Q: What are the two sequences?

A: The target is the transcription antitermination protein NusB from a Planctomycetota bacterium: MSRRSRAREVALQSLYQADLNPGVDPRDRTRFHKGRLRSAELVAFADGLVDGVVRHRDALVAAIDGRAEHWRFSRMAATDRTVLLIAAFELLHTDTPGPVVVDEAIELSRRYGSEASPRFVAGILGRLLADRAVPGQPAPAQG

The starting design is a 90-residue minibinder: MSLEKIMKDYLEGKLEKPKKAHLKVLKKNEKNIDKIFKNYVKKEFKEELEKLDEEEAEEVIDNLVSHLKMHYHILKDDLEIEEEKEKKKQ

Co-folded model of the target and the binder:
């Protein structure tokens, strides 16, 4: 599990840096991932997370906002926002089991966020996961 | 003082980043990283934080601690990569 957990961590670092420095070349992001990850498979996984978040950002923000009750996405700490974006992307667009996605997001929020971040992230993602279980569309293509 | 001002000062390099030697000490004490960074932020921005109410100050502290933790992990990874390159030269 540490291999994919590490790839999620690297994607978090990459997205956080892109949020602070808009206009980063996607090839520079892949280089960043290659420097930190030991296999092409893990690099592709991290690339897929980052590219997926960027491609689906508006919809992911809306999904997170809808489950944050009285907290708007723009008021959240940058690290919490980035953890939530990665997790929401995996929940809505990949075949990763929902409980695994939530557990990974909680661990990232523990390492990178404040003392309150794990409970905050868990609450939002728990609601998102529960809502995903409603019968409907097939799962999107895997990343 | 606002979160925007503190973040601007941080991005402009006015917040001291842990030195490389301090990264090695922080790595050994990583389980206490939240307390270490919180104490650092409270000391470094004492005057600015005292101008805020308790809830505002705690939000600023939490956000700054999160930024310091992000930079710590990025710099720790950079150090490990650099050390691996030096081993391959030997």
């Amino acid at each position: 599990m540490s291999r994919r957990s590490r790839a999620r961590e690297v994607a978090l670092q990459s997205l956080y840096q892109a949020d602070l420095n808009p206009g980063v070349d996607p090839r520079d992001r892949t280089r960043f991932h290659k420097g930190r990850l030991r296999s092409a498979e893990l690099v592709a996984f991290a690339d897929g997370l980052v590219d997926g978040v960027v491609r689906h950002r508006d919809a992911l923000v809306a999904a997170i906002d809808g489950r944050a009750e009285h907290w708007r996405f723009s008021r959240m700490a940058a690290t919490d926002r980035t953890v939530l974006l990665i997790a929401a992307f995996e929940l809505l667009h990949t075949d990763t089991p929902g409980p695994v996605v939530v557990d990974e997001a909680i661990e990232l929020s523990r390492r990178y966020g404040s003392e309150a971040s794990p409970r905050f992230v868990a609450g939002i993602l728990g609601r998102l996961l529960a809502d995903r279980a409603v019968p409907g569309q097939p799962a999107p293509a895997q990343g | 003082m606002s979160l925007e001002k503190i973040m601007k000062d941080y991005l402009e390099g006015k917040l001291e980043k842990p030195k490389k030697a301090h990264l090695k000490v922080l790595k050994k004490n990583e389980k206490n990283i939240d307390k270490i960074f919180k104490n650092y932020v409270k000391k470094e921005f004492k005057e600015e934080l005292e101008k805020l109410d308790e809830e505002e100050a705690e939000e600023v502290i939490d956000n700054l601690v999160s930024h310091l933790k992000m930079h710590y992990h990025i710099l720790k990874d950079d150090l490990e990569i650099e050390e691996e390159k030096e081993k391959k030269k030997q």

Q: Where do they meet?

A: The binder lays its fourth helix across a patch of the target that includes L12, Q13, Y16, T79 and Y112, bordered by arginines such as R6, R36 and R111. All structures and effects described here come from computer models, with no experiment behind them.

Q: What does A21S do?

A: It is expected to help. Position 21 is in the binder's second helix, and neither alanine nor serine keeps up any contact with the target, so the interface offers no explanation. The change is carried into the working design.

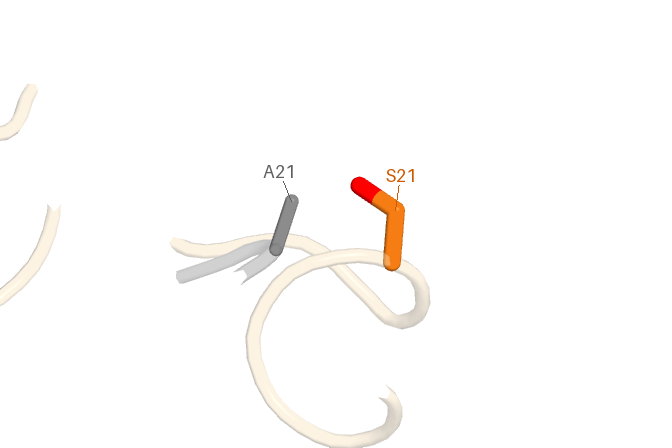
A21S, with no target residue near enough to draw; close-ups show the old side chain in gray, the new one in orange and target residues in blue. Only one of the repeated predictions is pictured each time, with dashes for its possible hydrogen bonds; the description keeps to bonds found in a majority of the models.

Q: How does E59R fare?

A: It should make little difference, and E59 stays. In the fourth helix, glutamate and arginine both rest against the target's W71. Arginine also brings a positive charge near the target's R75, with no evident net cost.

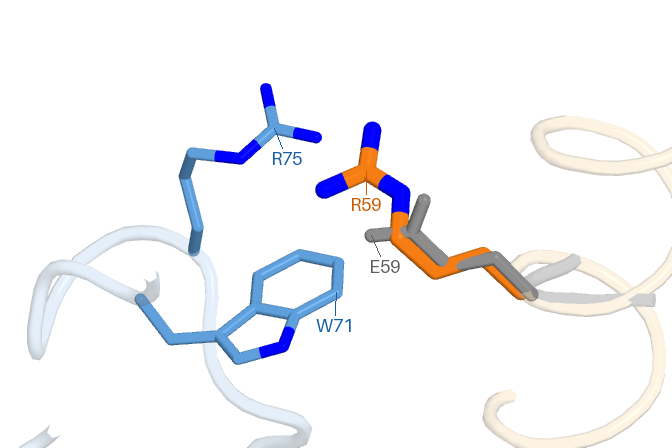
E59R beside the target's W71 and R75.

Q: And I81F?

A: That change is expected to hurt. I81, toward the end of the fourth helix, leans on the target's R36, whereas phenylalanine only grazes G35 and R38. The binder's H73 gains a hydrogen bond to the backbone of the target's R111, but the binder's D77 loses its salt bridge to R36. Isoleucine may help hold that arginine in position, and it is retained.

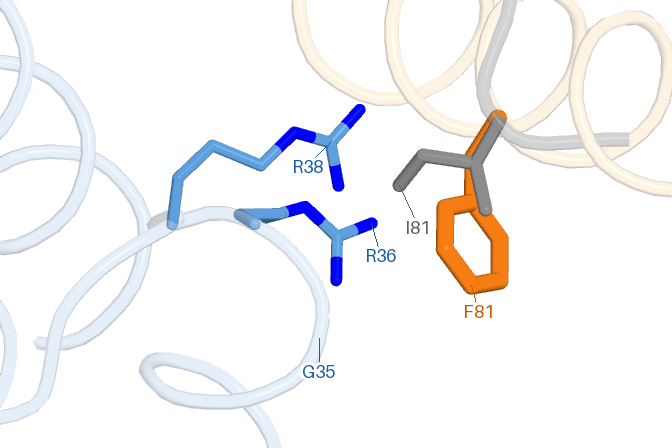
I81F with the target's G35, R36 and R38.

Q: What happens with F45Q?

A: This mutant is expected to help, and it becomes the working design, now carrying A21S/F45Q. Position 45 lies in the binder's third helix and has no lasting contact with the target before or after. A polar side chain might suit the binder's own fold better there, but the contacts cannot tell us.

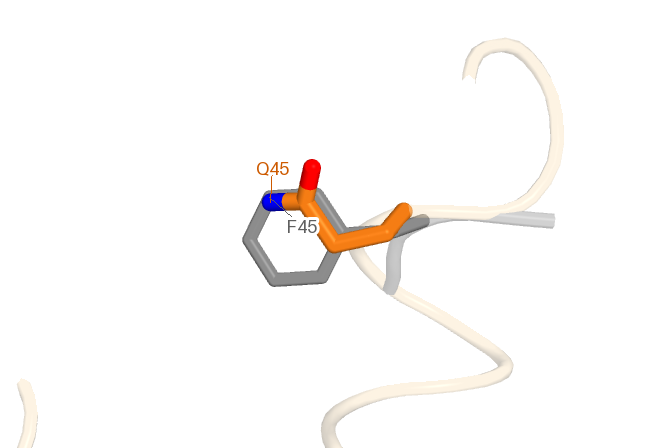
F45Q, with no target residue close enough to be shown.

Q: What about H73I?

A: Expect it to hurt. Both side chains lie against the target's Y112 from the fourth helix, but with isoleucine the salt bridge between the binder's D77 and the target's R36 disappears. A flat ring may fit beside Y112 better than a branched side chain, leaving D77, one helical turn away, undisturbed. Histidine remains.

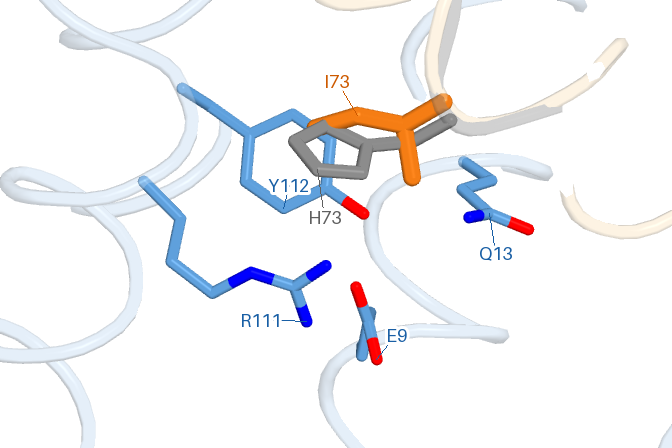
H73I among the target's E9, Q13, R111 and Y112.

Q: What is the prediction for E59Q?

A: Essentially no change. In the current working design, E59 only brushes the target's W71 and R75. Glutamine makes a hydrogen bond to the backbone of R75, but such a bond at the edge of an interface may be worth little more than one to water. It is not adopted.

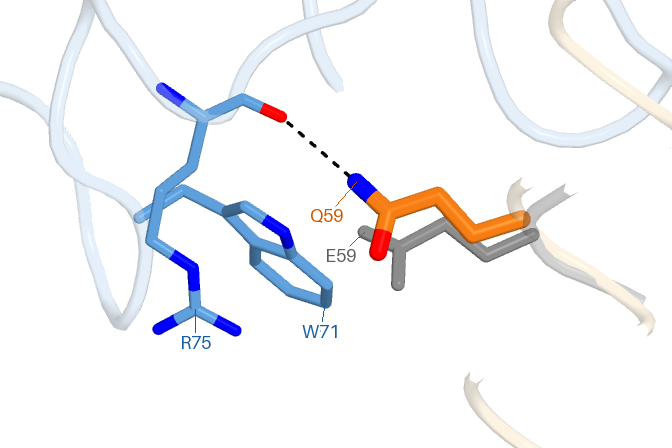
E59Q next to the target's W71 and R75.

Q: How does K24E turn out?

A: It is expected to be neutral, so K24 stays. This position in the binder's second helix has no sustained contact with the target as either lysine or glutamate, which may be why reversing its charge matters so little.

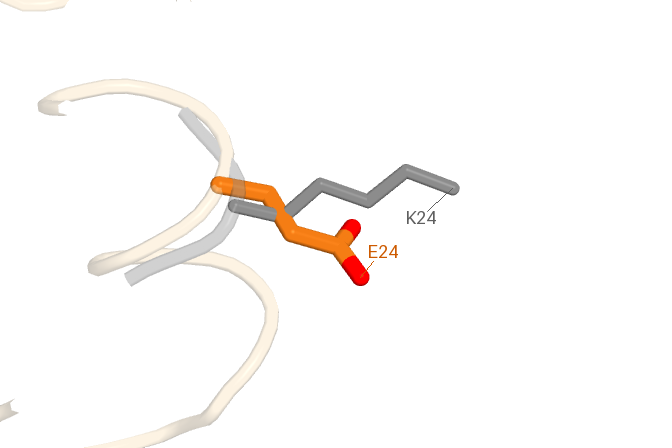
K24E, with no target residue within drawing range.

Q: And M70I?

A: The change is expected to hurt. M70 sits in the middle of the binding face, nestled among the target's L12, Q13, Y16, T79 and Y112. Isoleucine loses Q13 while keeping the others. It is hydrophobic too, but shorter and branched next to the backbone, so it probably cannot span the pocket as well. Methionine is kept.

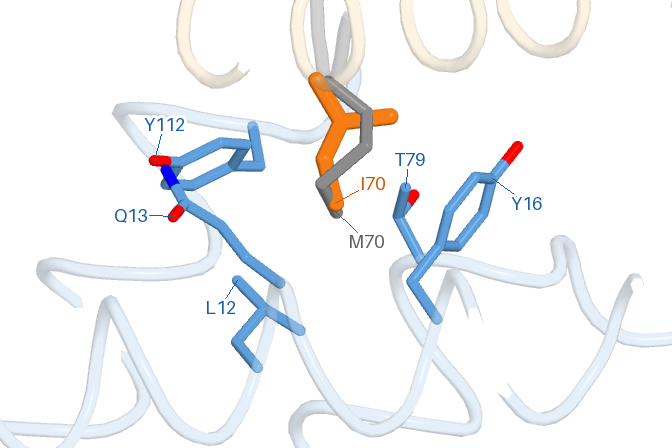
M70I surrounded by the target's L12, Q13, Y16, T79 and Y112.

Q: What does I74L do?

A: No appreciable effect is expected. One turn along from M70, leucine fits against the target's Q13 and Q17 just as isoleucine does, and the hydrogen bond from this residue's backbone to the target's R36 survives. Either aliphatic shape seems to serve, and the working design keeps I74.

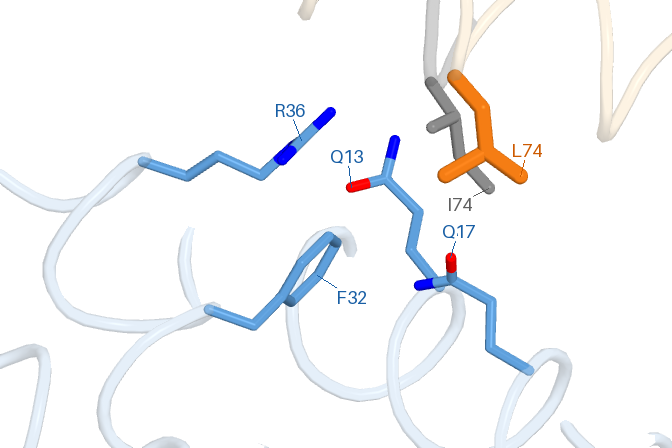
I74L with the target's Q13, Q17, F32 and R36.

Q: What about H73Y?

A: It should neither help nor hurt. Tyrosine preserves the contact with the target's Y112 and also reaches R111. Set beside H73I, this suggests that an aromatic ring is what suits the position, with little to gain from a larger one. H73 stays.

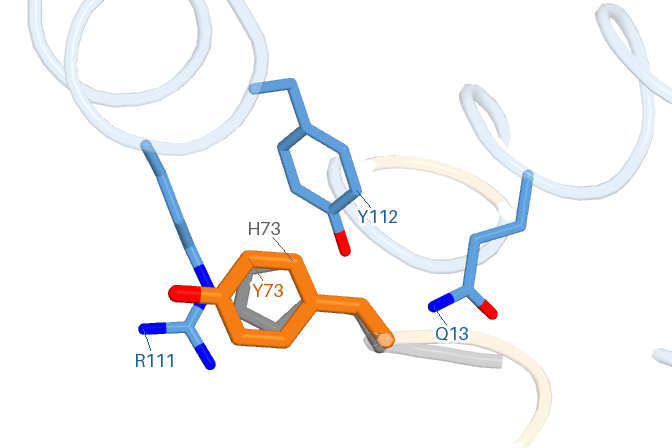
H73Y near the target's Q13, R111 and Y112.

Q: How does E59T compare?

A: It comes out about level and is not carried forward. Threonine just skims the target's W71 and gives up glutamate's faint contact with R75. With arginine, glutamine and threonine all tolerated, position 59 appears to contribute little.

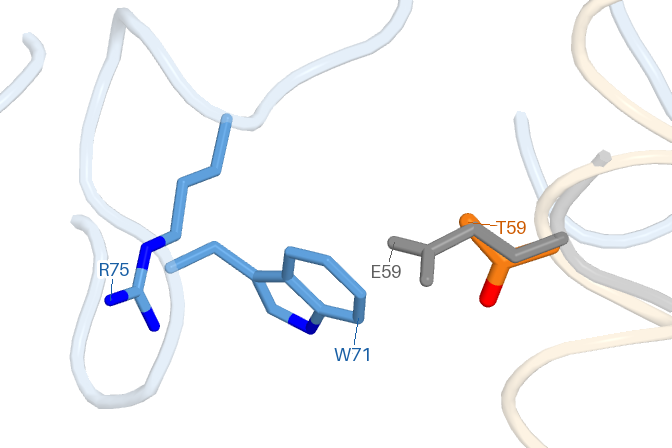
E59T alongside the target's W71 and R75.

Q: What happens with D77Y?

A: It is expected to hurt badly. The binder's D77 forms salt bridges with the target's R6 and R36 and a hydrogen bond with Q13. Tyrosine lies against R6, V10 and R36 and bonds to the backbone of R36, but it has no charge to offer the arginines. The backbone hydrogen bond from the binder's I74 to R36 goes too. Added bulk seems a poor substitute for this polar network, so aspartate remains.

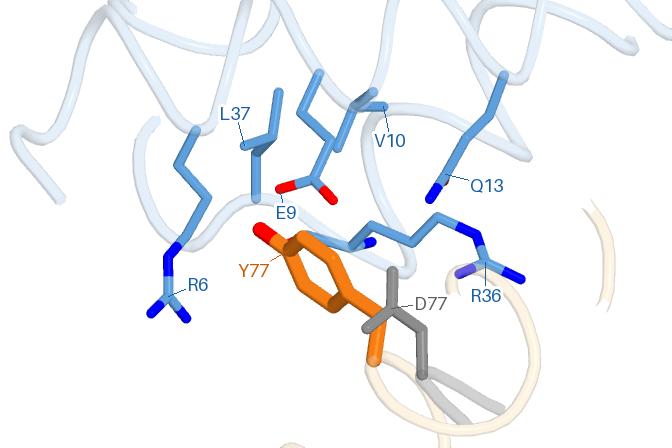
D77Y among the target's R6, E9, V10, Q13, R36 and L37.

Q: And E84V?

A: Little should change. Near the far end of the fourth helix, E84 has only a glancing contact with the target's R38, and valine has no persistent contact at all. That charge pairing is probably too loose to matter. E84 is left in place.

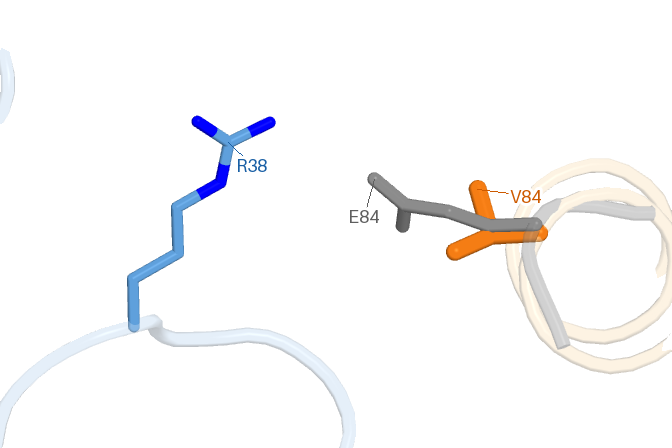
E84V near the target's R38.

Q: What is expected of I81H?

A: This change is expected to hurt and is set aside. Histidine gives up isoleucine's contact with the target's R36 and hardly reaches G35. As with phenylalanine, the salt bridge from the binder's D77 to R36 is lost, which strengthens the inference that I81 supports that pairing.

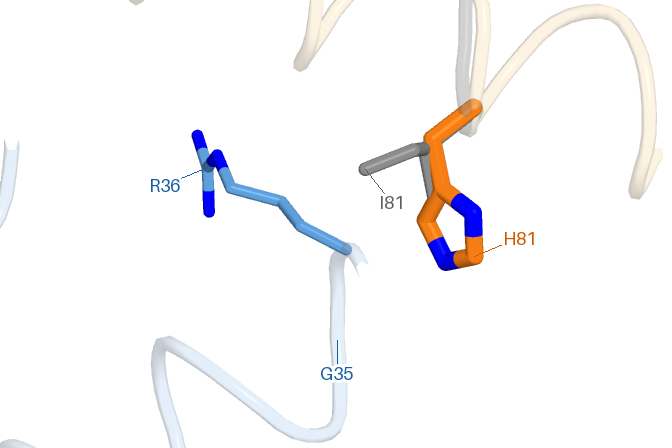
I81H beside the target's G35 and R36.

Q: How does D77Q fare?

A: It is expected to hurt, though less than tyrosine. Glutamine hydrogen-bonds to the target's E9, Q13 and R36, so it preserves some of the polar network, but a neutral amide cannot form the salt bridges to R6 and R36. Both substitutions point to the value of a negative charge here, and D77 stays.

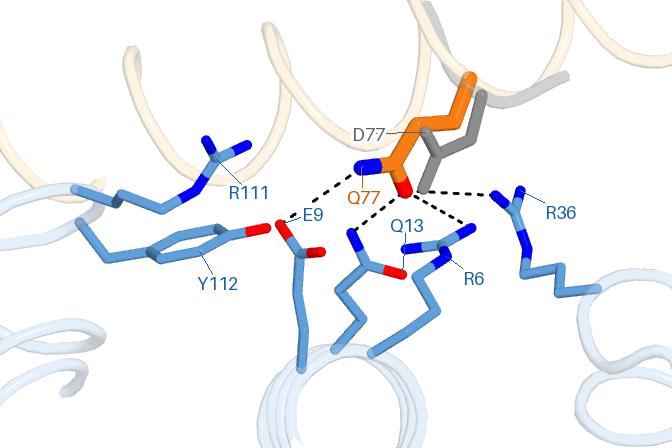
D77Q with the target's R6, E9, Q13, R36, R111 and Y112.

Q: What about K69H?

A: The expectation is that it hurts a great deal. From the fourth helix, K69 runs along the target's Y112 and hydrogen-bonds to the backbone of R111 and G113, where a target helix ends. Histidine keeps Y112 and R111 but loses G113, and the binder's D77 ends up near the like-charged E9 of the target. A long, positive side chain is well suited to the exposed carbonyls at a helix end, and histidine, shorter and mostly neutral, probably cannot match it. Lysine is retained.

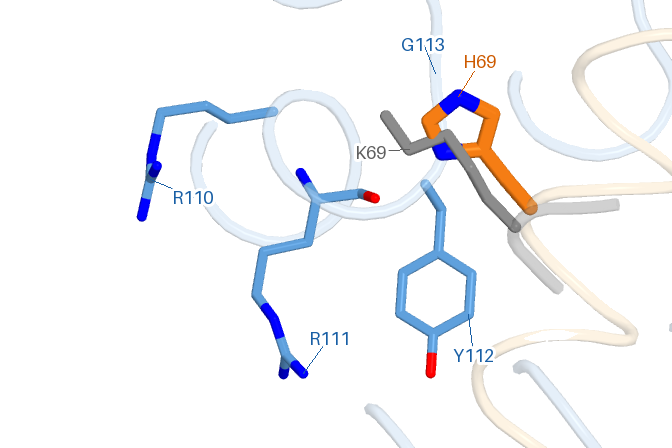
K69H next to the target's R110, R111, Y112 and G113.

Q: And S66D?

A: This mutant is expected to hurt severely and is not kept. In the working design, the binder's S66 tucks against the target's T79 and hydrogen-bonds to the backbone of Y112. Aspartate bonds to T79 and touches G113, but the bond to Y112 is gone. The binder's D62 also loses the target's S114, and its D77 sits close to the target's E9. The spot likely needs a small hydroxyl that can donate a hydrogen bond, which a carboxylate cannot do.

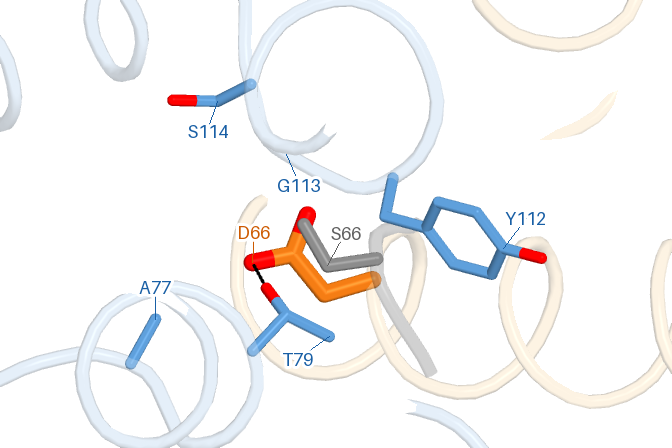
S66D among the target's A77, T79, Y112, G113 and S114.

Q: What does M70Y do?

A: It is expected to leave things much as they are, so M70 stays. Tyrosine keeps the target's Q13, Y16 and Y112 and adds a hydrogen bond to the backbone of Q13, while letting go of L12 and T79. The binder's I74 loses the target's Q17, and its D77 again nears E9, so that approach alone need not be costly. The new bond may offset the losses. Unlike isoleucine, both methionine and tyrosine reach Q13.

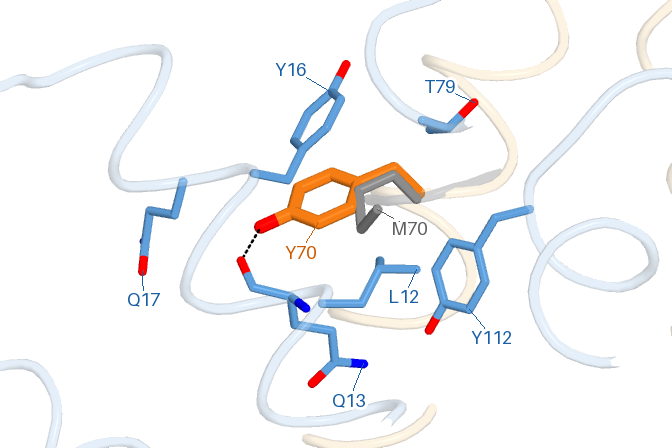
M70Y with the target's L12, Q13, Y16, Q17, T79 and Y112.

Q: How does I81R turn out?

A: It is expected to hurt, and isoleucine stays. Arginine touches the target's G35 and R36 and bonds to the backbone of G35, but it sets a positive charge beside R36. That target residue loses both its salt bridge with the binder's D77 and its hydrogen bond to the backbone of I74. Every replacement tried at 81 breaks this salt bridge, making it the likeliest shared cause.

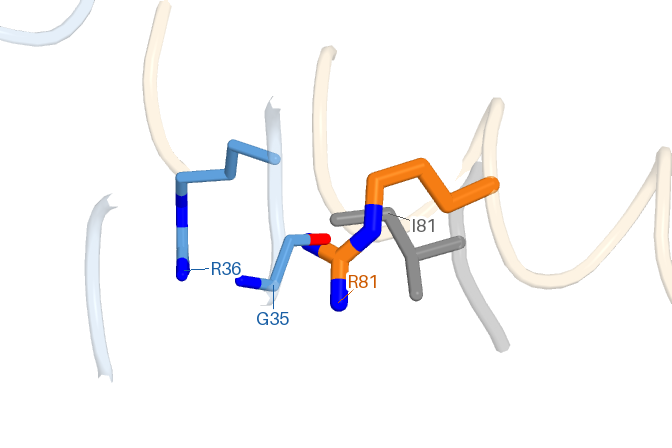
I81R beside the target's G35 and R36.

Q: Which design is best overall?

A: The one carrying A21S/F45Q, which is predicted to be far better than the start and has a confidently modelled interface. Neither changed residue keeps contact with the target, so the reason for the gain remains open. Its sequence is: MSLEKIMKDYLEGKLEKPKKSHLKVLKKNEKNIDKIFKNYVKKEQKEELEKLDEEEAEEVIDNLVSHLKMHYHILKDDLEIEEEKEKKKQ

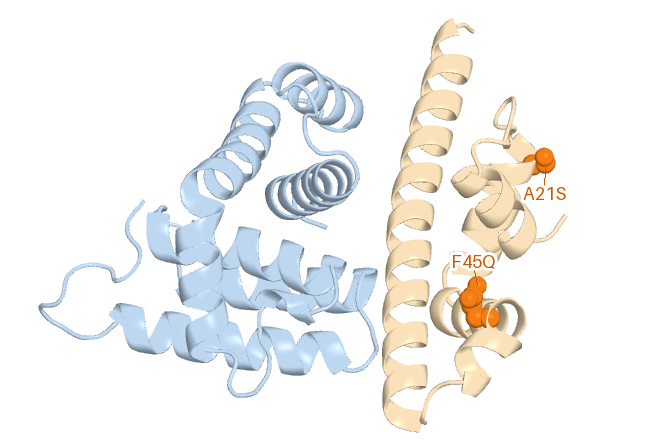
The final complex, with the target in pale blue, the binder in pale orange and the side chains that differ from the start as orange spheres.

Q: What does this target want from a binder?

A: The predictions favor a helix with a long, largely hydrophobic side chain at position 70, methionine or tyrosine, reaching the target's Q13, Y16 and Y112. Around Y112, they favor a small hydrogen-bond donor at binder position 66, lysine at 69 to engage the target's backbone, and an aromatic ring at 73.

Farther along, they favor isoleucine or leucine at 74, aspartate at 77 to pair with the target's R6 and R36, and isoleucine at 81 against R36. The binder's H67 bonds to the target's Y16 and its D78 pairs with R36, though neither is varied here. Binder positions 24, 59 and 84 tolerate the changes tried.

The models argue against aspartate at 66, histidine at 69, isoleucine at 70 or 73, losing the charge at 77, and a ring or positive charge at 81. New contacts are not expected to pay off when they come at the expense of the salt bridge between the binder's D77 and the target's R36.